# Mutating a nanobody against a Streptomyces MmpS protein

The target was an MmpS family transport accessory protein from Streptomyces, possibly one domain of it. Its site was a surface of β-strands, rich in serine, threonine and alanine, with a few larger side chains.

Target sequence: MRYEVTGTAESVSIAYSTWQDGDQSTSQVTARSLPWTKEVTAKGFMKGATLGVTLGESGGEVACSVIVDDQPPRRATASGAFATATCSGS

Starting nanobody: QVQLVESGGRLVQTGGSLRLSCAASGDTSSIVQMGWFRQAPGKEREFVAAIIWALGVPYYADSVAGRFTISRDNAKNTVALQMNSLKPEDTAIYYCAAEAEGYDGGNVWYWGQGTQVTVSS

Predicted starting complex, target first:
Amino acid sequence: MRYEVTGTAESVSIAYSTWQDGDQSTSQVTARSLPWTKEVTAKGFMKGATLGVTLGESGGEVACSVIVDDQPPRRATASGAFATATCSGS
Amino acid sequence: QVQLVESGGRLVQTGGSLRLSCAASGDTSSIVQMGWFRQAPGKEREFVAAIIWALGVPYYADSVAGRFTISRDNAKNTVALQMNSLKPEDTAIYYCAAEAEGYDGGNVWYWGQGTQVTVSS
């Protein structure tokens, strides 16, 4: 599966689901340039992935996407300072 | 519609600790994040800390990182802000805030009425 963040922000805070031995965990990263992409391997009882992106003080516009195999992408958008977009598979 | 009620603001001395609480009610299923902003006299409102609701992940302004901890109550729809090592610069009205999915495709911010925190030197 793949997480994507696109838009026109200077930096954004990104949080996303990962899996270890079937257990769901969360990773965080600050992206200083867009687009940002991450591929993860889902294991166990994964039903949907969650991707959160939060704009900083400077604002901007972002879109998140969660792409799982051959399913349609799950997308959301956010704009403005500190706004959050959340994309989840279920 | 989301309603937010803050509590816990009071006068404390420099180096002290204080815990703020905020309870959300109404259409809480639409919340995407919840947290705290603050506004000192003569300054613009600034971000303090928030939790991304779907992931349970906290994030902080640089000015409070390491001193403040935001947490989510297991009873749900409540966030708390633990403020340690308080400084006079932390004096402000602290507002609980929530960003929620709007009915017409945009997100909406909801705000509490604010709770005063005063840190004496």

Numbering runs sequentially along each chain, not by an antibody scheme. Every structure and binding effect described here was predicted by computer, and none was measured in a laboratory. Each variant was built on and compared with the baseline, the top design at that point. All mutations were in the nanobody.

## CDR2 and the neighbouring loops

The first variant combined L55Y and Y59L in CDR2 with E99Y in CDR3. Leu55 had rested against target Ala15, Tyr16 and Thr50, and Tyr59 against target Thr54. Glu99 had touched target Ala83 and hydrogen-bonded to the backbone of target Thr84. The variant underperformed badly in silico. No reliable binding pose emerged, and with three contact positions altered, no single mutation could be blamed.

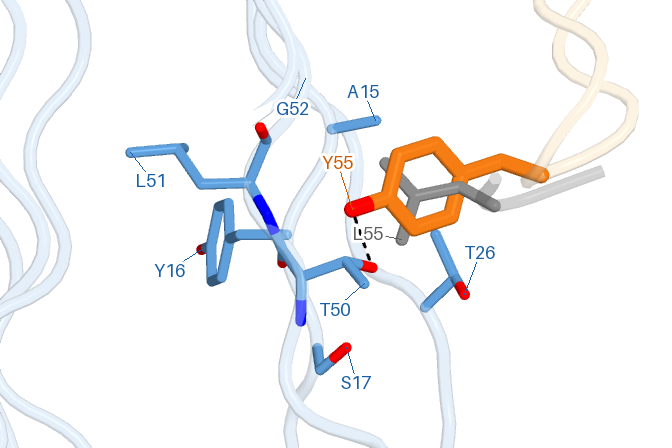
L55Y near target Ala15, Tyr16 and Thr50, with the old side chain gray, the new one orange and target residues blue. Dashes in these pictures mark polar contacts in a single prediction; the text goes by what most predictions agree on, which may be fewer bonds.

Next came V32I, V57P and E99K. Val32, in CDR1, had grazed target Thr84 and Thr86, Val57 had lain against target Ala15, Thr26 and Gln28, and Glu99 had held its backbone bond. The set was predicted to be very harmful, and the pose became uncertain. Proline may have distorted CDR2, or lysine may have failed to replace glutamate as a hydrogen-bond acceptor.

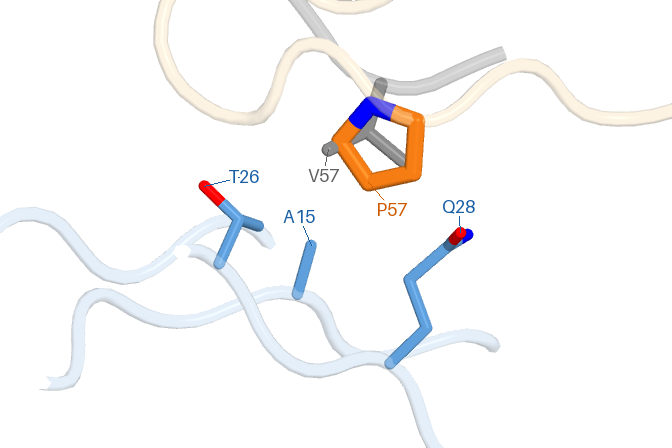
V57P overlaid on the baseline pose, near target Ala15, Thr26 and Gln28.

L55R, P58F and Y59M all fell in CDR2. Between the contacts of Leu55 and Tyr59, the backbone of Pro58 had hydrogen-bonded to target Gln28. This variant fell far short of the baseline in silico and could not be placed with confidence. One possible cause was a long, charged arginine where leucine had supplied nonpolar contact.

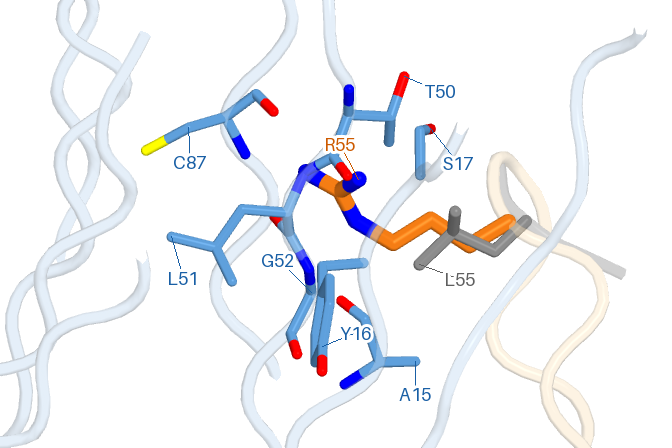
L55R overlaid on the baseline pose, near target Ala15, Tyr16 and Thr50.

Another variant joined I52K to L55Y and P58F. Ile52 had brushed target Ala15, Thr54, Thr84 and Thr86, while Leu55 and Pro58 had made the contacts just described. The combination was predicted to be strongly harmful. It gave no dependable pose, perhaps because a charge and two aromatic rings were too much for a loop lying close to the strands.

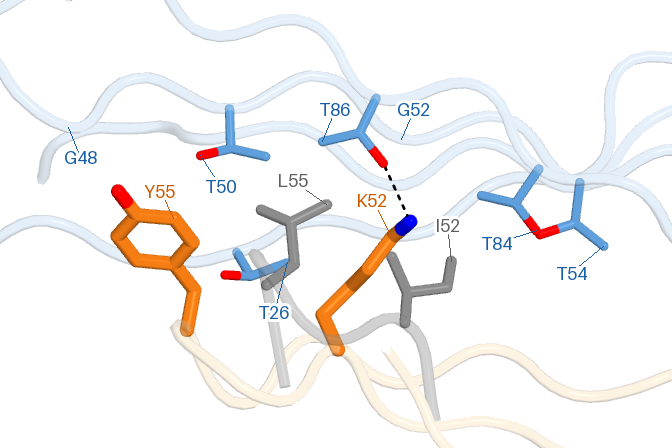
L55Y and I52K near target Thr26, Thr50, Thr54, Thr84 and Thr86.

## The CDR3 edge

E101R reversed the charge of Glu101, which had made no lasting contact with the target. It was predicted to be harmless but no real help, so it was not kept. Arginine made no lasting contact either, which probably explained the indifference to charge.

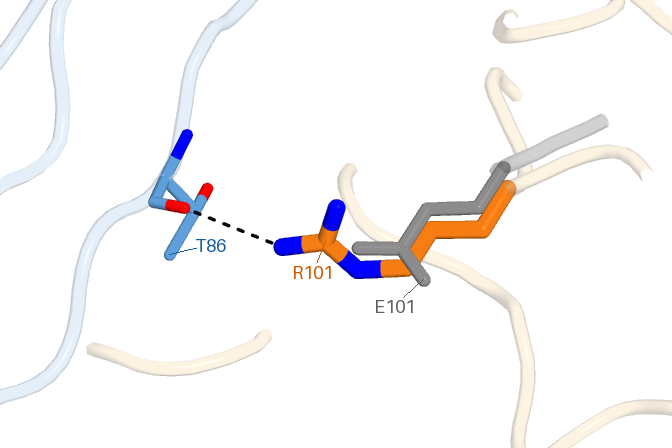
E101R with target Thr86.

## CDR1 and CDR2 along the strands

Q33L was paired with P58K. Gln33 had lain against target Thr84, hydrogen-bonding to it and to the backbone of target Phe82, and Pro58 had bonded to target Gln28. The pair underperformed severely in silico, leaving the pose unresolved. Leucine's side chain cannot make hydrogen bonds, a plausible cause, although the lysine might also have contributed.

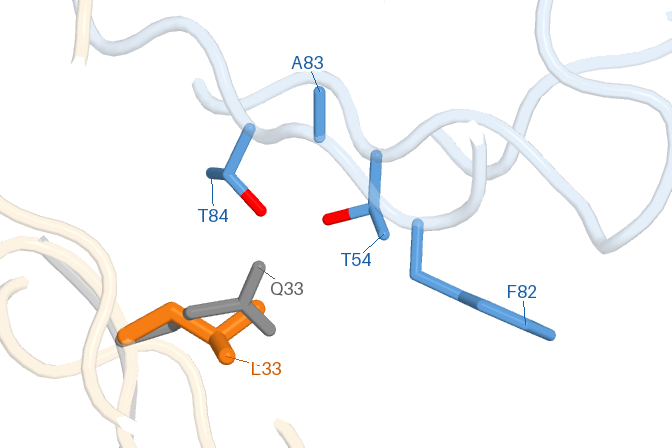
Q33L near target Phe82, Ala83 and Thr84.

I52E and L55I changed the lightly touching Ile52 and the leucine against target Ala15, Tyr16 and Thr50. Together they were predicted to be very harmful. No trustworthy complex was obtained. Burying glutamate among uncharged side chains would be costly, though this variant could not separate the two mutations.

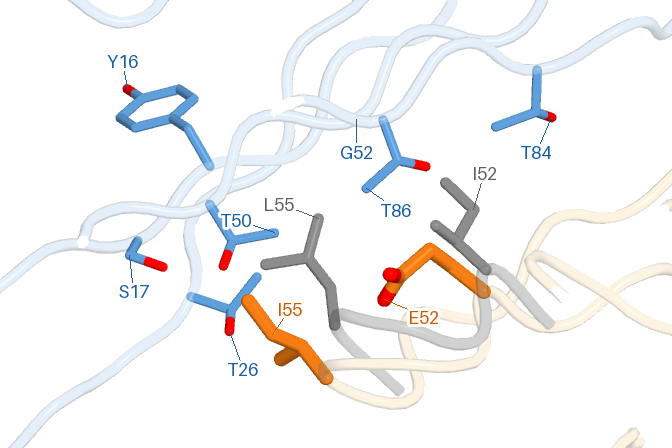
L55I and I52E overlaid on the baseline pose, near target Tyr16, Thr50, Thr84 and Thr86.

V32I alone added one carbon to the valine that had grazed target Thr84 and Thr86. It outperformed the starting design in silico and became the baseline. Ile32 settled against target Thr84, while Gln33 lost its close packing there but kept its hydrogen bonds. The longer side chain probably closed a small gap. This also suggested that V57P or E99K had spoiled the earlier variant containing V32I.

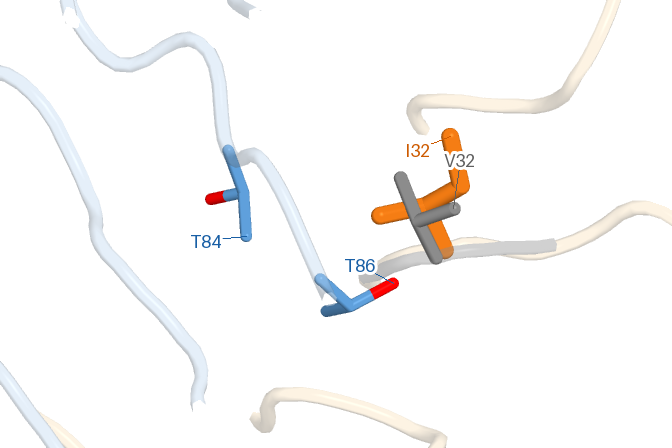
V32I near target Thr84 and Thr86.

## The tip of CDR2

L55A trimmed the leucine lying on target Ala15, Tyr16 and Thr50 to a methyl group. The mutation was predicted to be highly harmful. No convincing pose remained, likely because alanine could not span that patch.

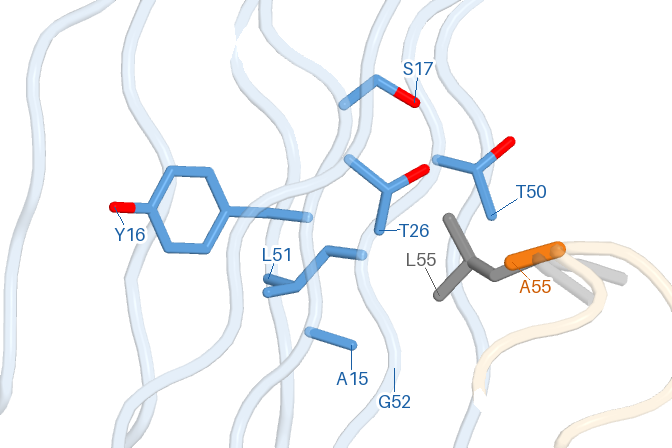
L55A overlaid on the baseline pose, near target Ala15, Tyr16 and Thr50.

A54V and V57I each enlarged a side chain. Ala54 had just reached target Thr50, and Val57 had sat against target Ala15, Thr26 and Gln28. In silico, the pair underperformed by a wide margin and had no reliable placement. At least one of these positions apparently lacked room for more bulk.

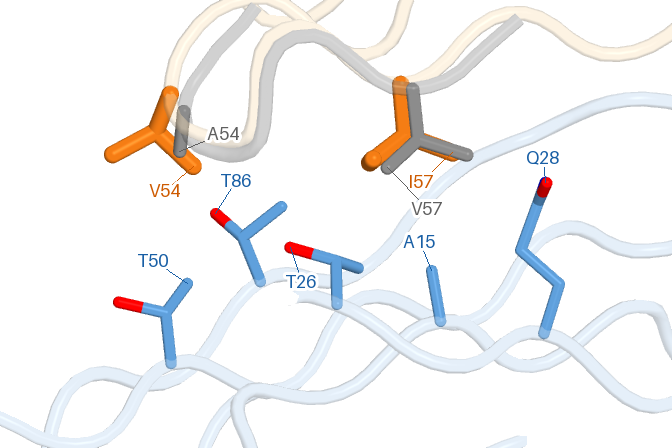
V57I and A54V near target Ala15, Thr26, Gln28, Thr50 and Thr86.

L55N put a polar side chain of similar size in place of the leucine on target Ala15, Tyr16 and Thr50. It was predicted to be very harmful, and the pose was again uncertain. Taken with L55A, this suggested that the patch needed both sufficient size and nonpolar character.

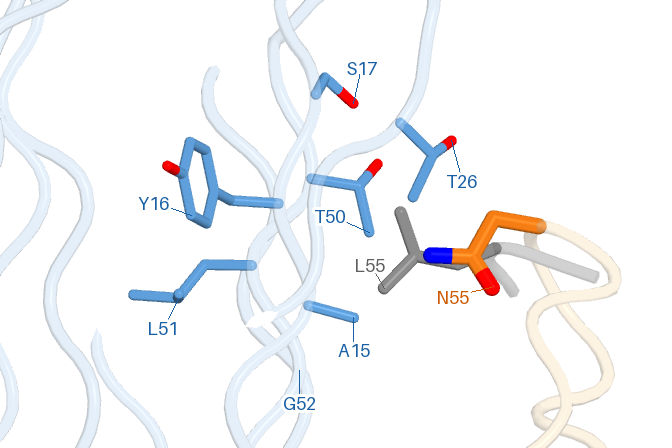
L55N overlaid on the baseline pose, near target Ala15, Tyr16 and Thr50.

L55I then appeared with D104S and G106R. Leu55 had covered its usual patch, whereas Asp104 and Gly106, in CDR3, had made no persistent target contact. The trio was predicted to be helpful, and all three mutations entered the baseline. Ile55 retained target Ala15, Tyr16 and Thr50 and also reached target Thr26, while Ser104 and Arg106 formed no lasting contacts.

Isoleucine's branching may have fitted the patch better, but indirect effects from CDR3 could not be excluded. Its acceptance here pointed to I52E as the likelier problem in the earlier pair.

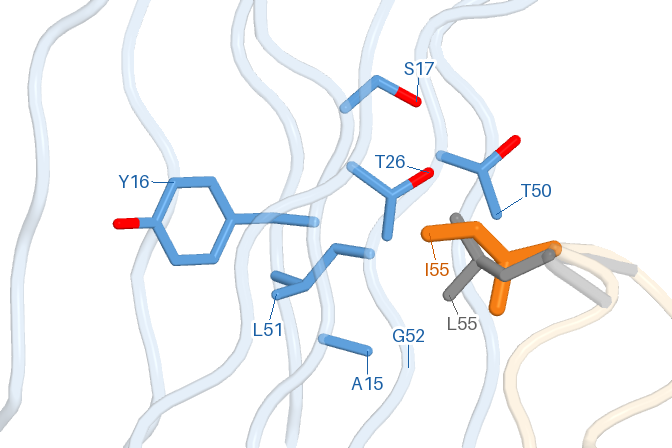
L55I near target Ala15, Tyr16, Thr26 and Thr50.

## The CDR3 contact with the target backbone

E99V replaced the glutamate that had touched target Ala83 and bonded to the backbone of target Thr84. This variant underperformed heavily in silico, with no credible pose. Valine is short and its side chain cannot accept a hydrogen bond, so it probably removed an anchor. Tyrosine and lysine, tried earlier, were also poor mimics of a carboxylate.

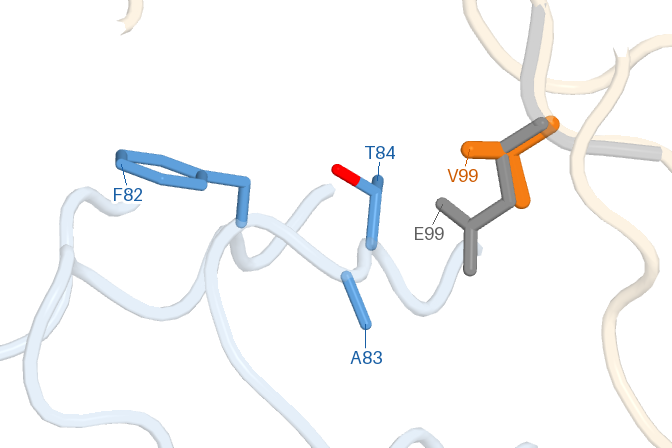
E99V overlaid on the baseline pose, near target Phe82, Ala83 and Thr84.

## Across the CDR2 face

I52V and Y59V shortened two side chains. In the current baseline, Ile52 rested on target Thr84 and Tyr59 on target Ser13. The pair was predicted to be harmful, though less drastically than E99V. Val52 still lay against target Thr84, but Val59 only skimmed target Ser13 and Thr54. Reduced contact at position 59 was a plausible cause, but it was not isolated.

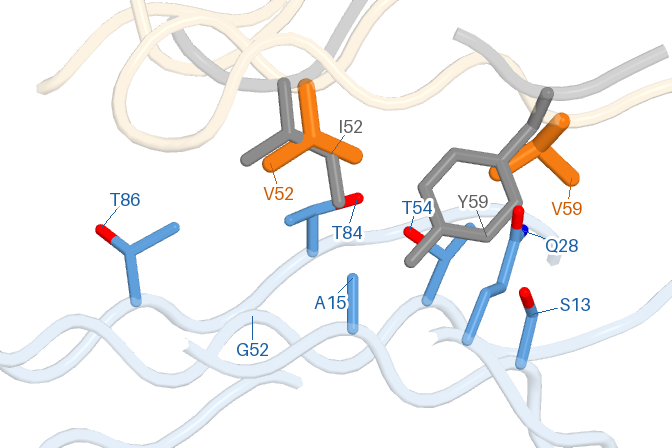
Y59V and I52V near target Ser13, Thr54 and Thr84.

I52L swapped the isoleucine on target Thr84 for its isomer. The variant greatly underperformed in silico and yielded no dependable pose. Since size and hydrophobicity hardly changed, shape probably mattered: isoleucine, like valine, branches next to the backbone, whereas leucine branches farther out.

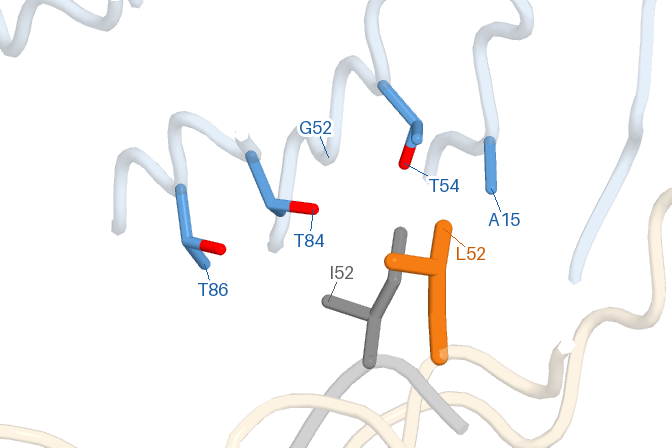
I52L near target Ala15, Thr54, Thr84 and Thr86.

A54S added a hydroxyl to Ala54, which by then sat against target Thr86. It was predicted to be strongly harmful, and the complex could not be modelled reliably. As A54V had hinted, the space may have suited nothing larger than a methyl group, and a buried hydroxyl would also need a partner.

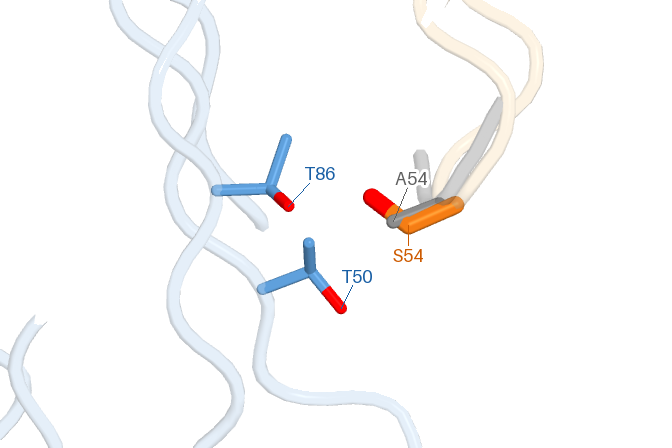
A54S overlaid on the baseline pose, near target Thr50 and Thr86.

I55F came with E99R. Ile55 had covered target Ala15, Tyr16, Thr26 and Thr50, and Glu99 had met target Ala83 and the target Thr84 backbone. The pair underperformed sharply in silico, with no secure pose. Either the bulky ring or the loss of the carboxylate could have been responsible, as both echoed earlier setbacks.

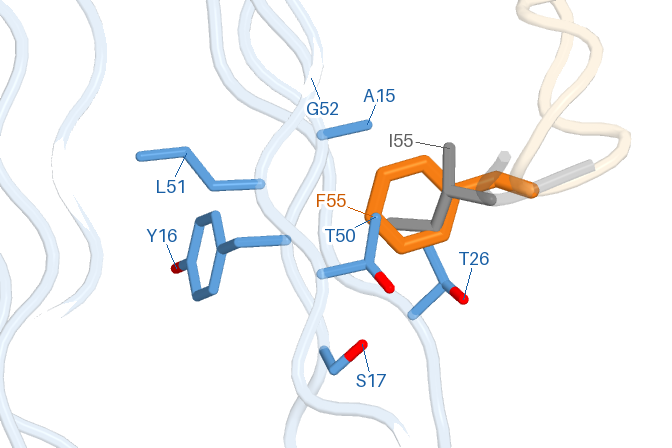
I55F near target Ala15, Tyr16, Thr26 and Thr50.

Y59L, on its own, replaced the tyrosine resting on target Ser13. The mutation was predicted to be very harmful and left the pose in doubt. Leucine, like the methionine and valine tried there, offered no polar group comparable to tyrosine's hydroxyl, which may have mattered beside target Ser13, Gln28 and Thr54.

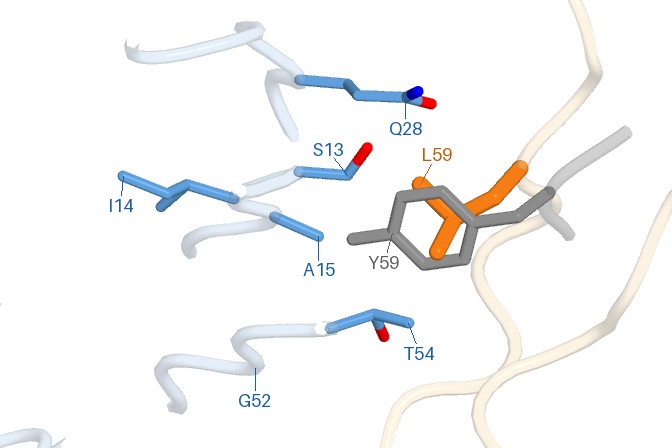
Y59L near target Ser13, Gln28 and Thr54.

P58A and Y59N changed the proline whose backbone had bonded to target Gln28 and the tyrosine on target Ser13. This variant outperformed the baseline by a large margin in silico, and both mutations were kept. Ala58 preserved the backbone bond, and Asn59 hydrogen-bonded to target Ser13, Gln28 and Thr54. A compact amide that both donates and accepts hydrogen bonds probably suited this polar corner. Alanine may also have relaxed the backbone, so neither mutation could take sole credit.

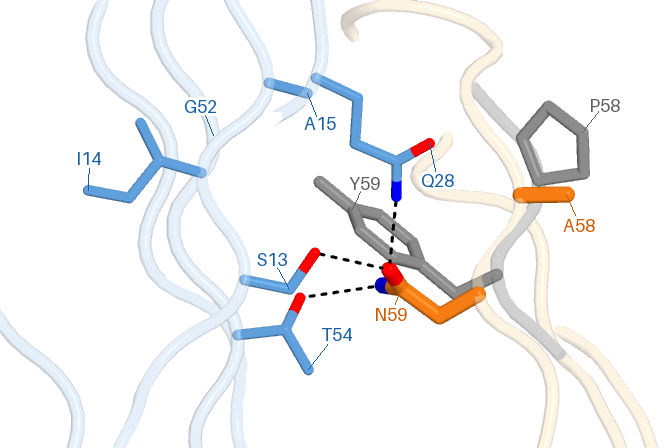
Y59N and P58A near target Ser13, Gln28 and Thr54.

## What the target wants from a binder

That last variant was the best overall and far outperformed the starting design in silico, with a confidently predicted interface. It carried V32I, L55I, P58A, Y59N, D104S and G106R.

Final nanobody: QVQLVESGGRLVQTGGSLRLSCAASGDTSSIIQMGWFRQAPGKEREFVAAIIWAIGVANYADSVAGRFTISRDNAKNTVALQMNSLKPEDTAIYYCAAEAEGYSGRNVWYWGQGTQVTVSS

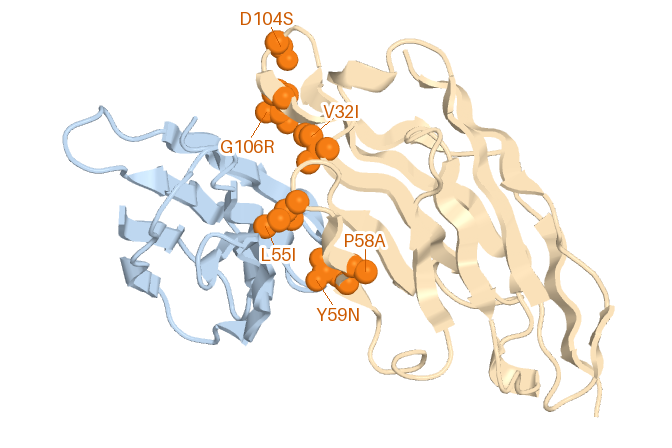
The whole final complex, with the target pale blue, the nanobody pale orange and side chains that differ from the start as orange spheres.

The predictions favored closely fitted aliphatic side chains over the strands: Ile32 and Ile52 on target Thr84, Ala54 on target Thr86, Ile55 on target Ala15, Tyr16, Thr26 and Thr50, and Val57 on target Ala15, Thr26 and Gln28. The nanobody's aromatic Phe37, Phe47 and Trp109 gathered around target Phe82, although they were never varied.

They also favored specific polar partners: Gln33 for target Thr84 and the target Phe82 backbone, Glu99 for the target Thr84 backbone, and Asn59 for target Ser13, Gln28 and Thr54. Position 58 bonded through its backbone, with either proline or alanine.

The predictions argued against replacing Glu99, reshaping Ile52, enlarging Ala54, making position 55 small or polar, and putting an aliphatic residue at 59. Charged or aromatic additions to CDR2 and changes to Gln33 or Val57 also looked unfavorable, though they were tested only in combinations.